The binder covers a helical surface on a DtxR family iron-dependent repressor from Bacillota. This surface mixes nonpolar side chains with threonines, histidines and charged residues, many of them acidic.

The target sequence is: MLLGESLEDYLETIMVLSEKGDKVRSIDVAKMMGVSKPSVNKAVNNLKDRGLITQEVYGGITLTESGRKMGAMIFHRHTTITRFLIEVLGVSDDVAEKDACRIEHIISAETFTNIEKMIEEKSSES

The starting design is a 70-residue minibinder with the sequence: SEEERERIRRFIRQFQQLKKRFEKKAEFHRAALAAAVDPEAREEAAEKLRRAEKMVAMLEILLRMLAARL

Computed backbone of the complex, before any changes:
């Protein structure tokens, strides 16, 4: 269930900003990602077309139920891979998160499933 | 099922532990950002802080979703 690497980053950013409880503005997304306003507008239109967000008349961005579900799925992959790198491979926290962010977009569902299994097996060991 | 509920509880504990790790990382990077004089060091600390805070925020969302399944 991939959106393309760039769109997934935009959706994650919108989720983080929405956690603060306020409506998300395109300028906030642009600032957080370090990209131009036109780039944000293009991504927002694509996410709207996919039914993952809505945008109000004054420009406020809101996640749909589908958008929240997809964002949570993307984040679950991110956090699970981070745990794998830390707990199984012994990678430092900051490096693990950064590497996980890069890895999550390109690995197959099979690879991720096996990562999950390995973490569960390690957690159940004494 | 009770087996499923126990699995969910294990996930909650594990993600809570990860959240605590990155909360401590955010505190560390926040202090580093406040103390940094060198522009490159400030930018590095700021980026690491943003990444740690993003991880915490997304874990909070996941934890709420997991709790709702109990």
């Amino acid at each position: 269930m991939l959106l393309g690497e760039s769109l997934e980053d935009y959706l994650e950013t919108i989720m983080v900003l929405s956690e603060k409880g306020d409506k998300v503005r395109s300028i906030d997304v642009a600032k957080m990602m370090g990209v131009s306003k036109p780039s944000v507008n293009k991504a927002v239109n694509n996410l709207k077309d996919r039914g993952l967000i809505t945008q109000e008349v004054y420009g406020g961005i809101t996640l749909t139920e589908s958008g929240r579900k997809m964002g949570a799925m993307i984040f679950h992959r991110h956090t699970t891979i981070t745990r794998f790198l830390i707990e199984v491979l012994g990678v430092s926290d900051d490096v693990a998160e950064k590497d996980a962010c890069r890895i999550e977009h390109i690995i197959s569902a099979e690879t991720f499933t096996n990562i999950e299994k390995m973490i569960e097996e390690k957690s159940s060991e004494s | 099922s009770e087996e499923e509920r126990e699995r969910i509880r294990r996930f909650i504990r594990q993600f809570q532990q990860l959240k605590k790790r990155f909360e401590k990382k955010a505190e560390f990077h926040r202090a580093a950002l406040a103390a940094a004089v060198d522009p490159e060091a400030r930018e590095e600390a700021a980026e690491k802080l943003r990444r740690a805070e993003k991880m915490v925020a997304m874990l909070e969302i996941l934890l709420r979703m997991l709790a709702a399944r109990l």

All structures and binding changes described here are computed predictions, not measurements. Each variant is made from, and compared with, the best design so far, called the reference.

## Variant 1: M58K

The substitution M58K, in the binder's second helix, is predicted to boost binding. The starting design cannot be placed reliably on the target, so the methionine has no contacts to compare. In the variant, K58 forms a salt bridge with target E12 and lies against target F75 and H78. Lysine probably suits this site because its hydrocarbon stem can rest on rings while its charged tip reaches a carboxylate. This variant becomes the reference.

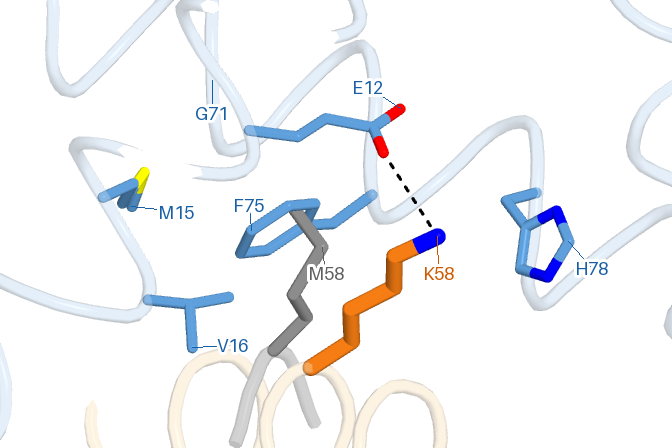
M58K, with the old side chain in gray, the new one in orange, and target residues E12, M15, V16, G71, F75 and H78 in blue. These views use one predicted model apiece and draw its polar contacts as dashes; the description keeps to bonds found in a majority of the models.

## Variant 2: F22W

In the first helix, F22W is computed to be strongly unfavorable. The reference's F22 sits against target T82, I86, D93 and E97, whereas the tryptophan variant has no dependable bound structure. The larger ring may be hard to accommodate in this version of the binder, and F22 stays.

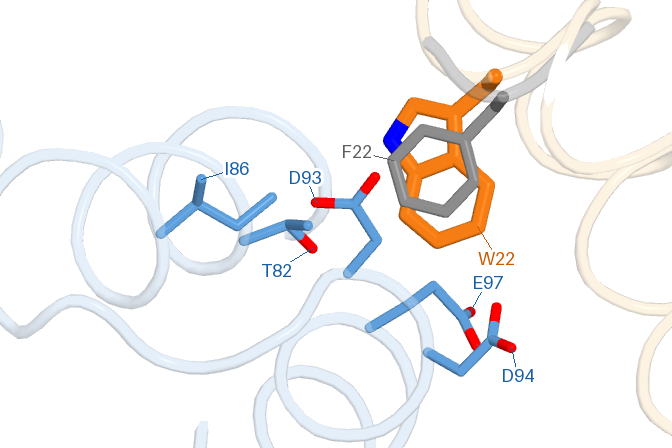
F22W beside target T82, I86, D93, D94 and E97.

## Variant 3: F22N

F22N, at the same position, is predicted to diminish binding sharply. Again the binder cannot be positioned with confidence. Asparagine is small and polar, and probably cannot replace the broad surface that a ring presents to target T82 and its neighbors.

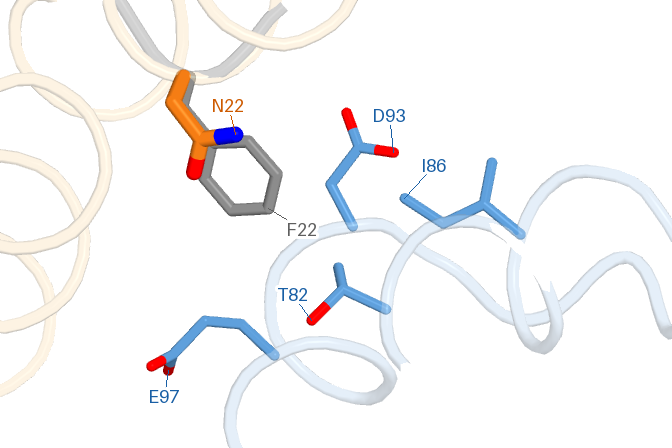
F22N, laid onto the earlier design's pose, with target T82, I86, D93 and E97.

## Variant 4: R51M

The second-helix variant R51M underperforms badly in silico. In the reference, R51 lies along target E97 and K98 and forms a salt bridge with E97. Methionine keeps a long side chain but removes the charge, and no reliable complex emerges. The loss of the ion pair is a plausible cause, and R51 is retained.

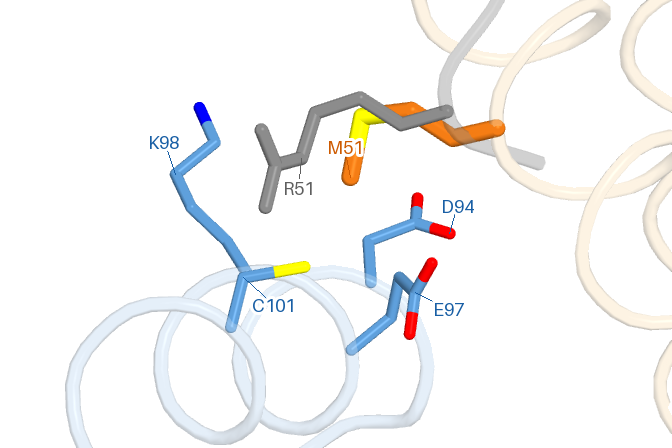
R51M near target D94, E97, K98 and C101.

## Variant 5: K48L

One turn earlier in the second helix, K48L is predicted to be helpful. The lysine only grazes target D94, while the leucine settles against it. Binder K25 also gains a salt bridge with D94. A lysine near an acid does not always pair with it, and here leucine may supply better packing while leaving the charge to a better-placed partner. K48L is carried forward.

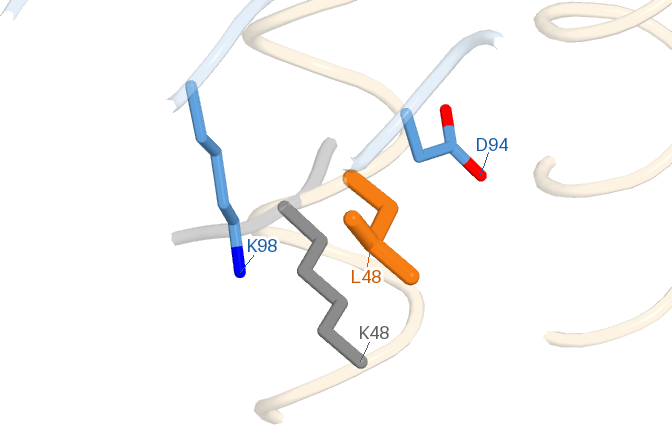
K48L with target D94 and K98.

## Variant 6: F22W

Repeated in the reference that now contains L48, F22W is predicted to be very harmful. The phenylalanine's contacts with target T82, I86, D93 and E97 again give way to an uncertain placement of the whole binder. The improvement at position 48 is evidently not enough to make tryptophan acceptable.

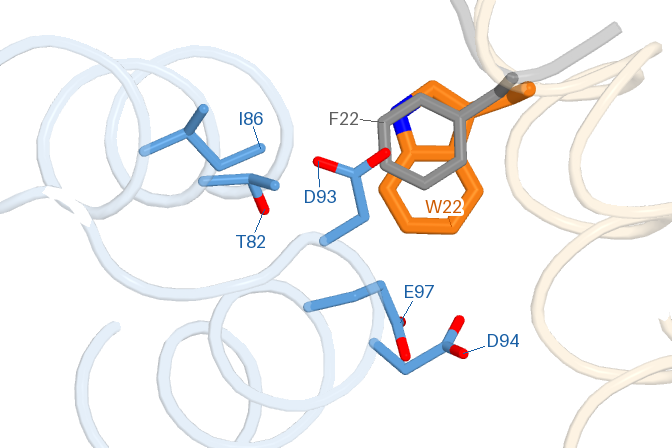
F22W among target T82, I86, D93, D94 and E97.

## Variant 7: H29R

H29R, in the first helix, is computed to be highly unfavorable. H29 touches target D94 and forms a hydrogen bond with it, but the arginine variant yields no trustworthy binding arrangement. Although arginine complements aspartate in charge, it may be too long to reproduce the histidine's geometry. The reference keeps H29.

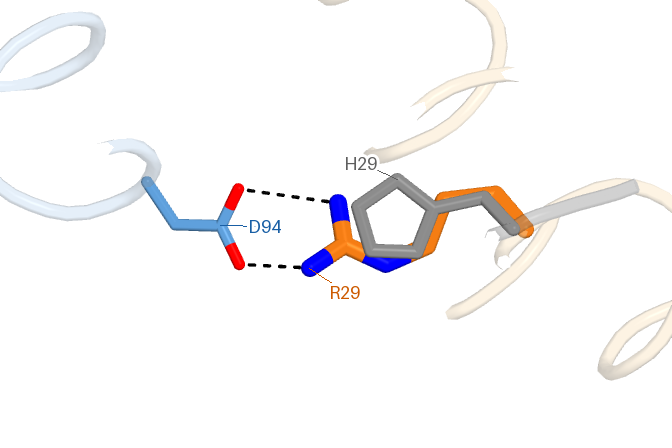
H29R next to target D94.

## Variant 8: K54M

With K54M in the second helix, the design outperforms the reference in silico. K54 scarcely reaches target V16, whereas M54 rests against both V16 and M32 of the target. These are nonpolar side chains, so the likely benefit is a flexible, uncharged partner that covers them without drawing a charge out of water. K54M joins the reference.

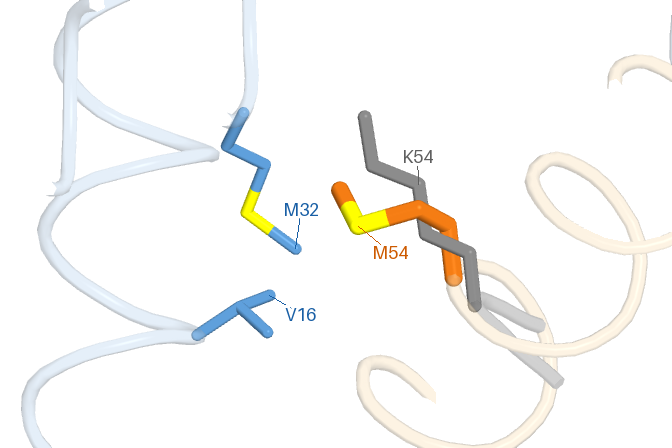
K54M with target V16 and M32.

## Variant 9: L18F

The first-helix substitution L18F is predicted to be harmless, but brings no clear gain. L18 contacts target T79 and R83, while F18 contacts T82, R83 and I86. Elsewhere, binder R21 comes to rest on target D93, and binder K25 exchanges its salt bridge with target D94 for simple packing. The gains and losses may cancel, and the reference is unchanged.

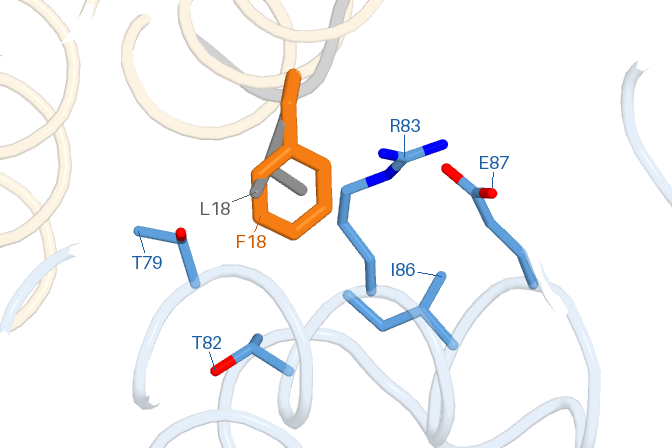
L18F alongside target T79, T82, R83, I86 and E87.

## Variant 10: F15K/F22W

Together, the first-helix substitutions F15K/F22W are computed to be favorable. F15 leans on target R83, whereas K15 forms hydrogen bonds with target H76, T79 and T80, a polar cluster suited to an amino group. W22 keeps the phenylalanine's contacts with target T82, D93 and E97, but not I86.

Other contacts shift as well. Binder K25 moves its salt bridge from target D94 to D93, binder R21 meets target D93, and binder L62 meets target H76, while binder A57 leaves target V16.

Tryptophan at position 22 therefore depends on its context. K15 may let the helix adjust around the larger ring, but M54 has also arrived since F22W was last tried. Because F15K is not tested alone, neither substitution can be given the credit. Both are carried forward.

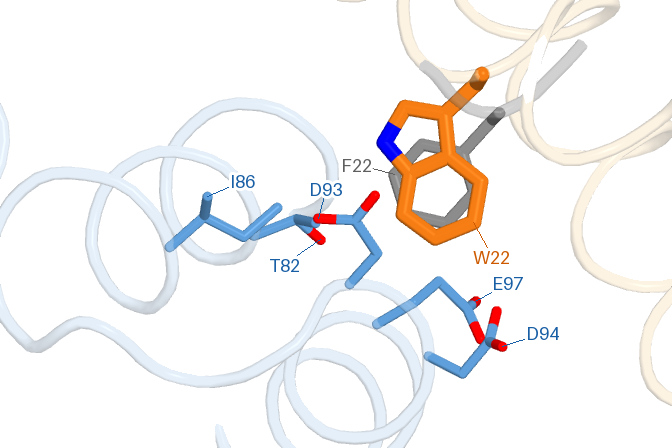
The F22W substitution of F15K/F22W, with target T82, I86, D93, D94 and E97.

## Variant 11: I61S

I61S, in the second helix, is predicted to diminish binding greatly. I61 spans target M15, V16, E19 and F75, and serine keeps only the contact with E19. Binder R51 also stops packing against target E97. A small hydroxyl side chain probably leaves this largely nonpolar patch uncovered, and I61 remains.

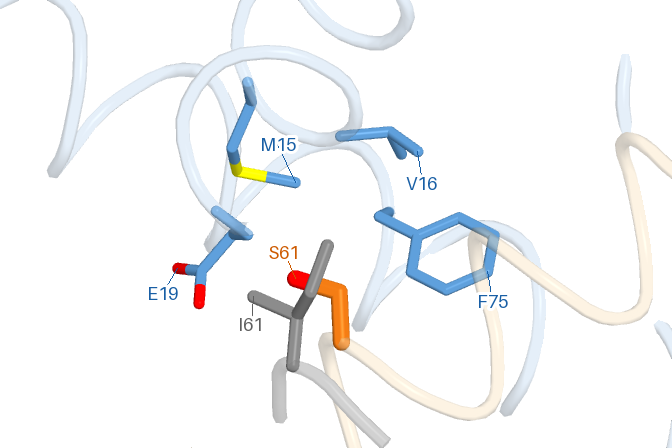
I61S facing target M15, V16, E19 and F75.

## Variant 12: L62F

At the neighboring position, L62F underperforms by a wide margin in silico. L62 fits against target A72, F75 and H76. Phenylalanine retains A72 and H76 but loses F75, and on the other helix binder W22 loses target T82. The rigid ring may disturb the seating of both helices, which would explain why a larger hydrophobic residue fares worse. L62 is kept.

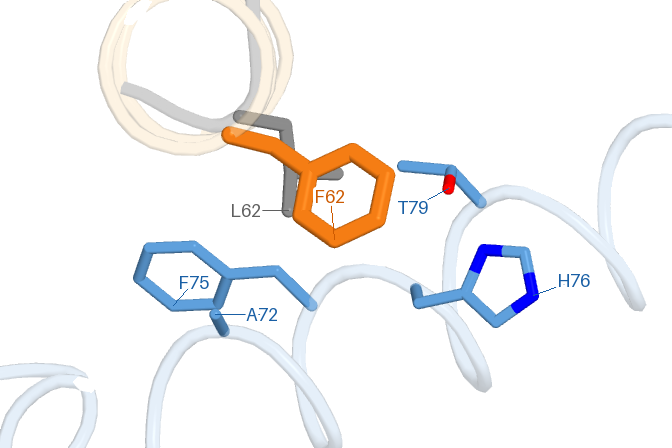
L62F with target A72, F75, H76 and T79.

## Variant 13: R21H

R21H, in the first helix, is computed to be unfavorable. R21 lies against target D93 and forms a salt bridge with it. Histidine preserves the contact but offers a hydrogen bond instead, and binder K25 regains a salt bridge with target D94. These apparently do not make up for replacing arginine with a shorter, mostly neutral side chain, so R21 stays.

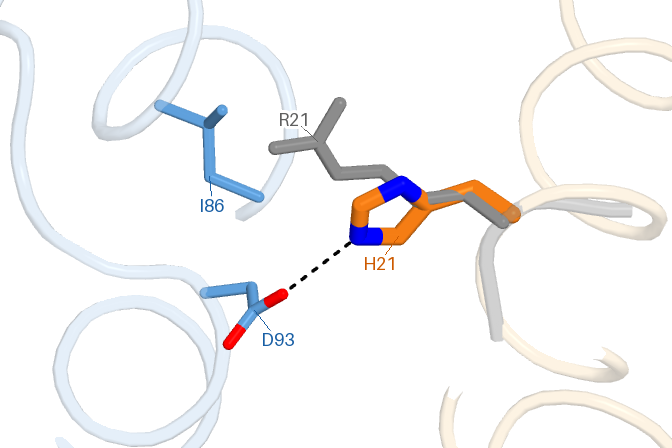
R21H near target I86 and D93.

## Variant 14: L18T

The substitution L18T is predicted to be severely harmful. In the current reference L18 touches only target T79, yet the threonine variant has no well-defined position on the target. That contact alone hardly explains so large an effect. Threonine is smaller, more polar and less favorable in a helix than leucine, and any of these may contribute.

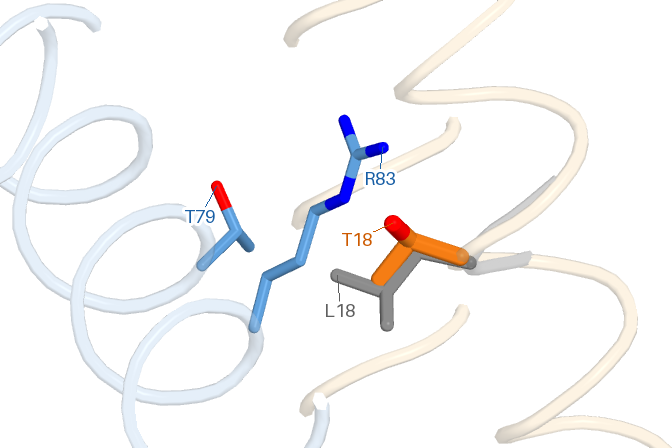
L18T, laid onto the earlier design's pose, with target T79 and R83.

## Variant 15: L18F

Now made alongside K15 and W22, L18F is predicted to boost binding. The side chain trades target T79 for T82, R83 and I86. The gain comes even though binder K15 loses its hydrogen bonds to target T79 and T80, and binder L62 loses target H76.

F18 reaches the same residues as in variant 9, where it makes no clear difference. One possible reason is that F22 already covers target I86 there, whereas W22 leaves it available to the new ring. This variant becomes the reference.

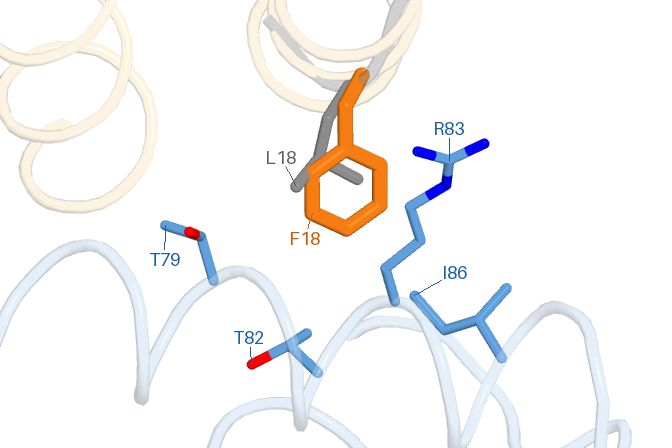
L18F beside target T79, T82, R83 and I86.

## Variant 16: R51K

The second-helix variant R51K underperforms in silico. Lysine still touches target E97 but loses the arginine's salt bridge to it, along with the contact with target K98. Binder K58 gains a contact with target H78, which does not offset the change. Taken with R51M, this suggests that the site needs arginine's reach and broad guanidinium group as well as its charge. R51 is retained.

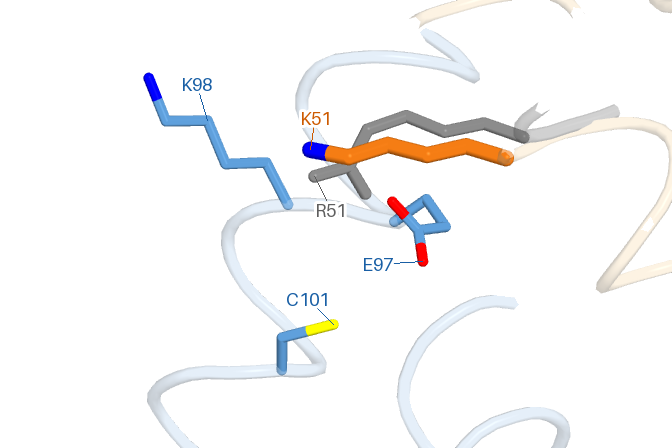
R51K with target E97, K98 and C101.

## The resulting design

The best design overall is variant 15, which carries F15K/L18F/F22W/K48L/K54M/M58K. It far outperforms the starting design in silico, and its interface is predicted with confidence.

Its sequence is: SEEERERIRRFIRQKQQFKKRWEKKAEFHRAALAAAVDPEAREEAAELLRRAEMMVAKLEILLRMLAARL

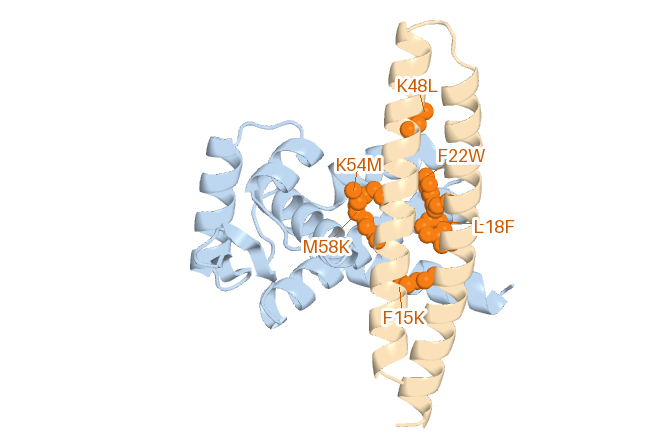
The whole final complex, with the target in pale blue, the binder in pale orange, and side chains that differ from the start as orange spheres.

## What this target favors

The predictions favor a nonpolar face built from both binder helices. On the second helix, M54 and I61 cover target V16, I61 and L62 cover F75, L62 and M65 meet A72, and M55 and L59 meet T79. On the first helix, position 18 favors a sizable hydrophobic residue, with phenylalanine reaching target T82, R83 and I86. Position 22 favors an aromatic ring, although tryptophan succeeds only in designs that also contain K15 and M54.

Around this face, the predictions favor basic residues that can reach the target's acids: binder K58 with E12, R51 with E97, and R21 and K25 with D93. Binder H29 supplies a hydrogen bond to target D94. Binder R64 pairs with target E19 and binder Q14 hydrogen-bonds to target R83, although no variant tests either, nor binder positions 25, 55, 59 and 65.

The predictions argue against small polar residues at binder positions 18, 22 and 61, phenylalanine at 62, and lysine at 48 and 54, where nonpolar side chains fit more closely. They also disfavor removing the charge at 51 and treating arginine, lysine and histidine as interchangeable at 21, 29 and 51, where length and shape appear to matter along with charge.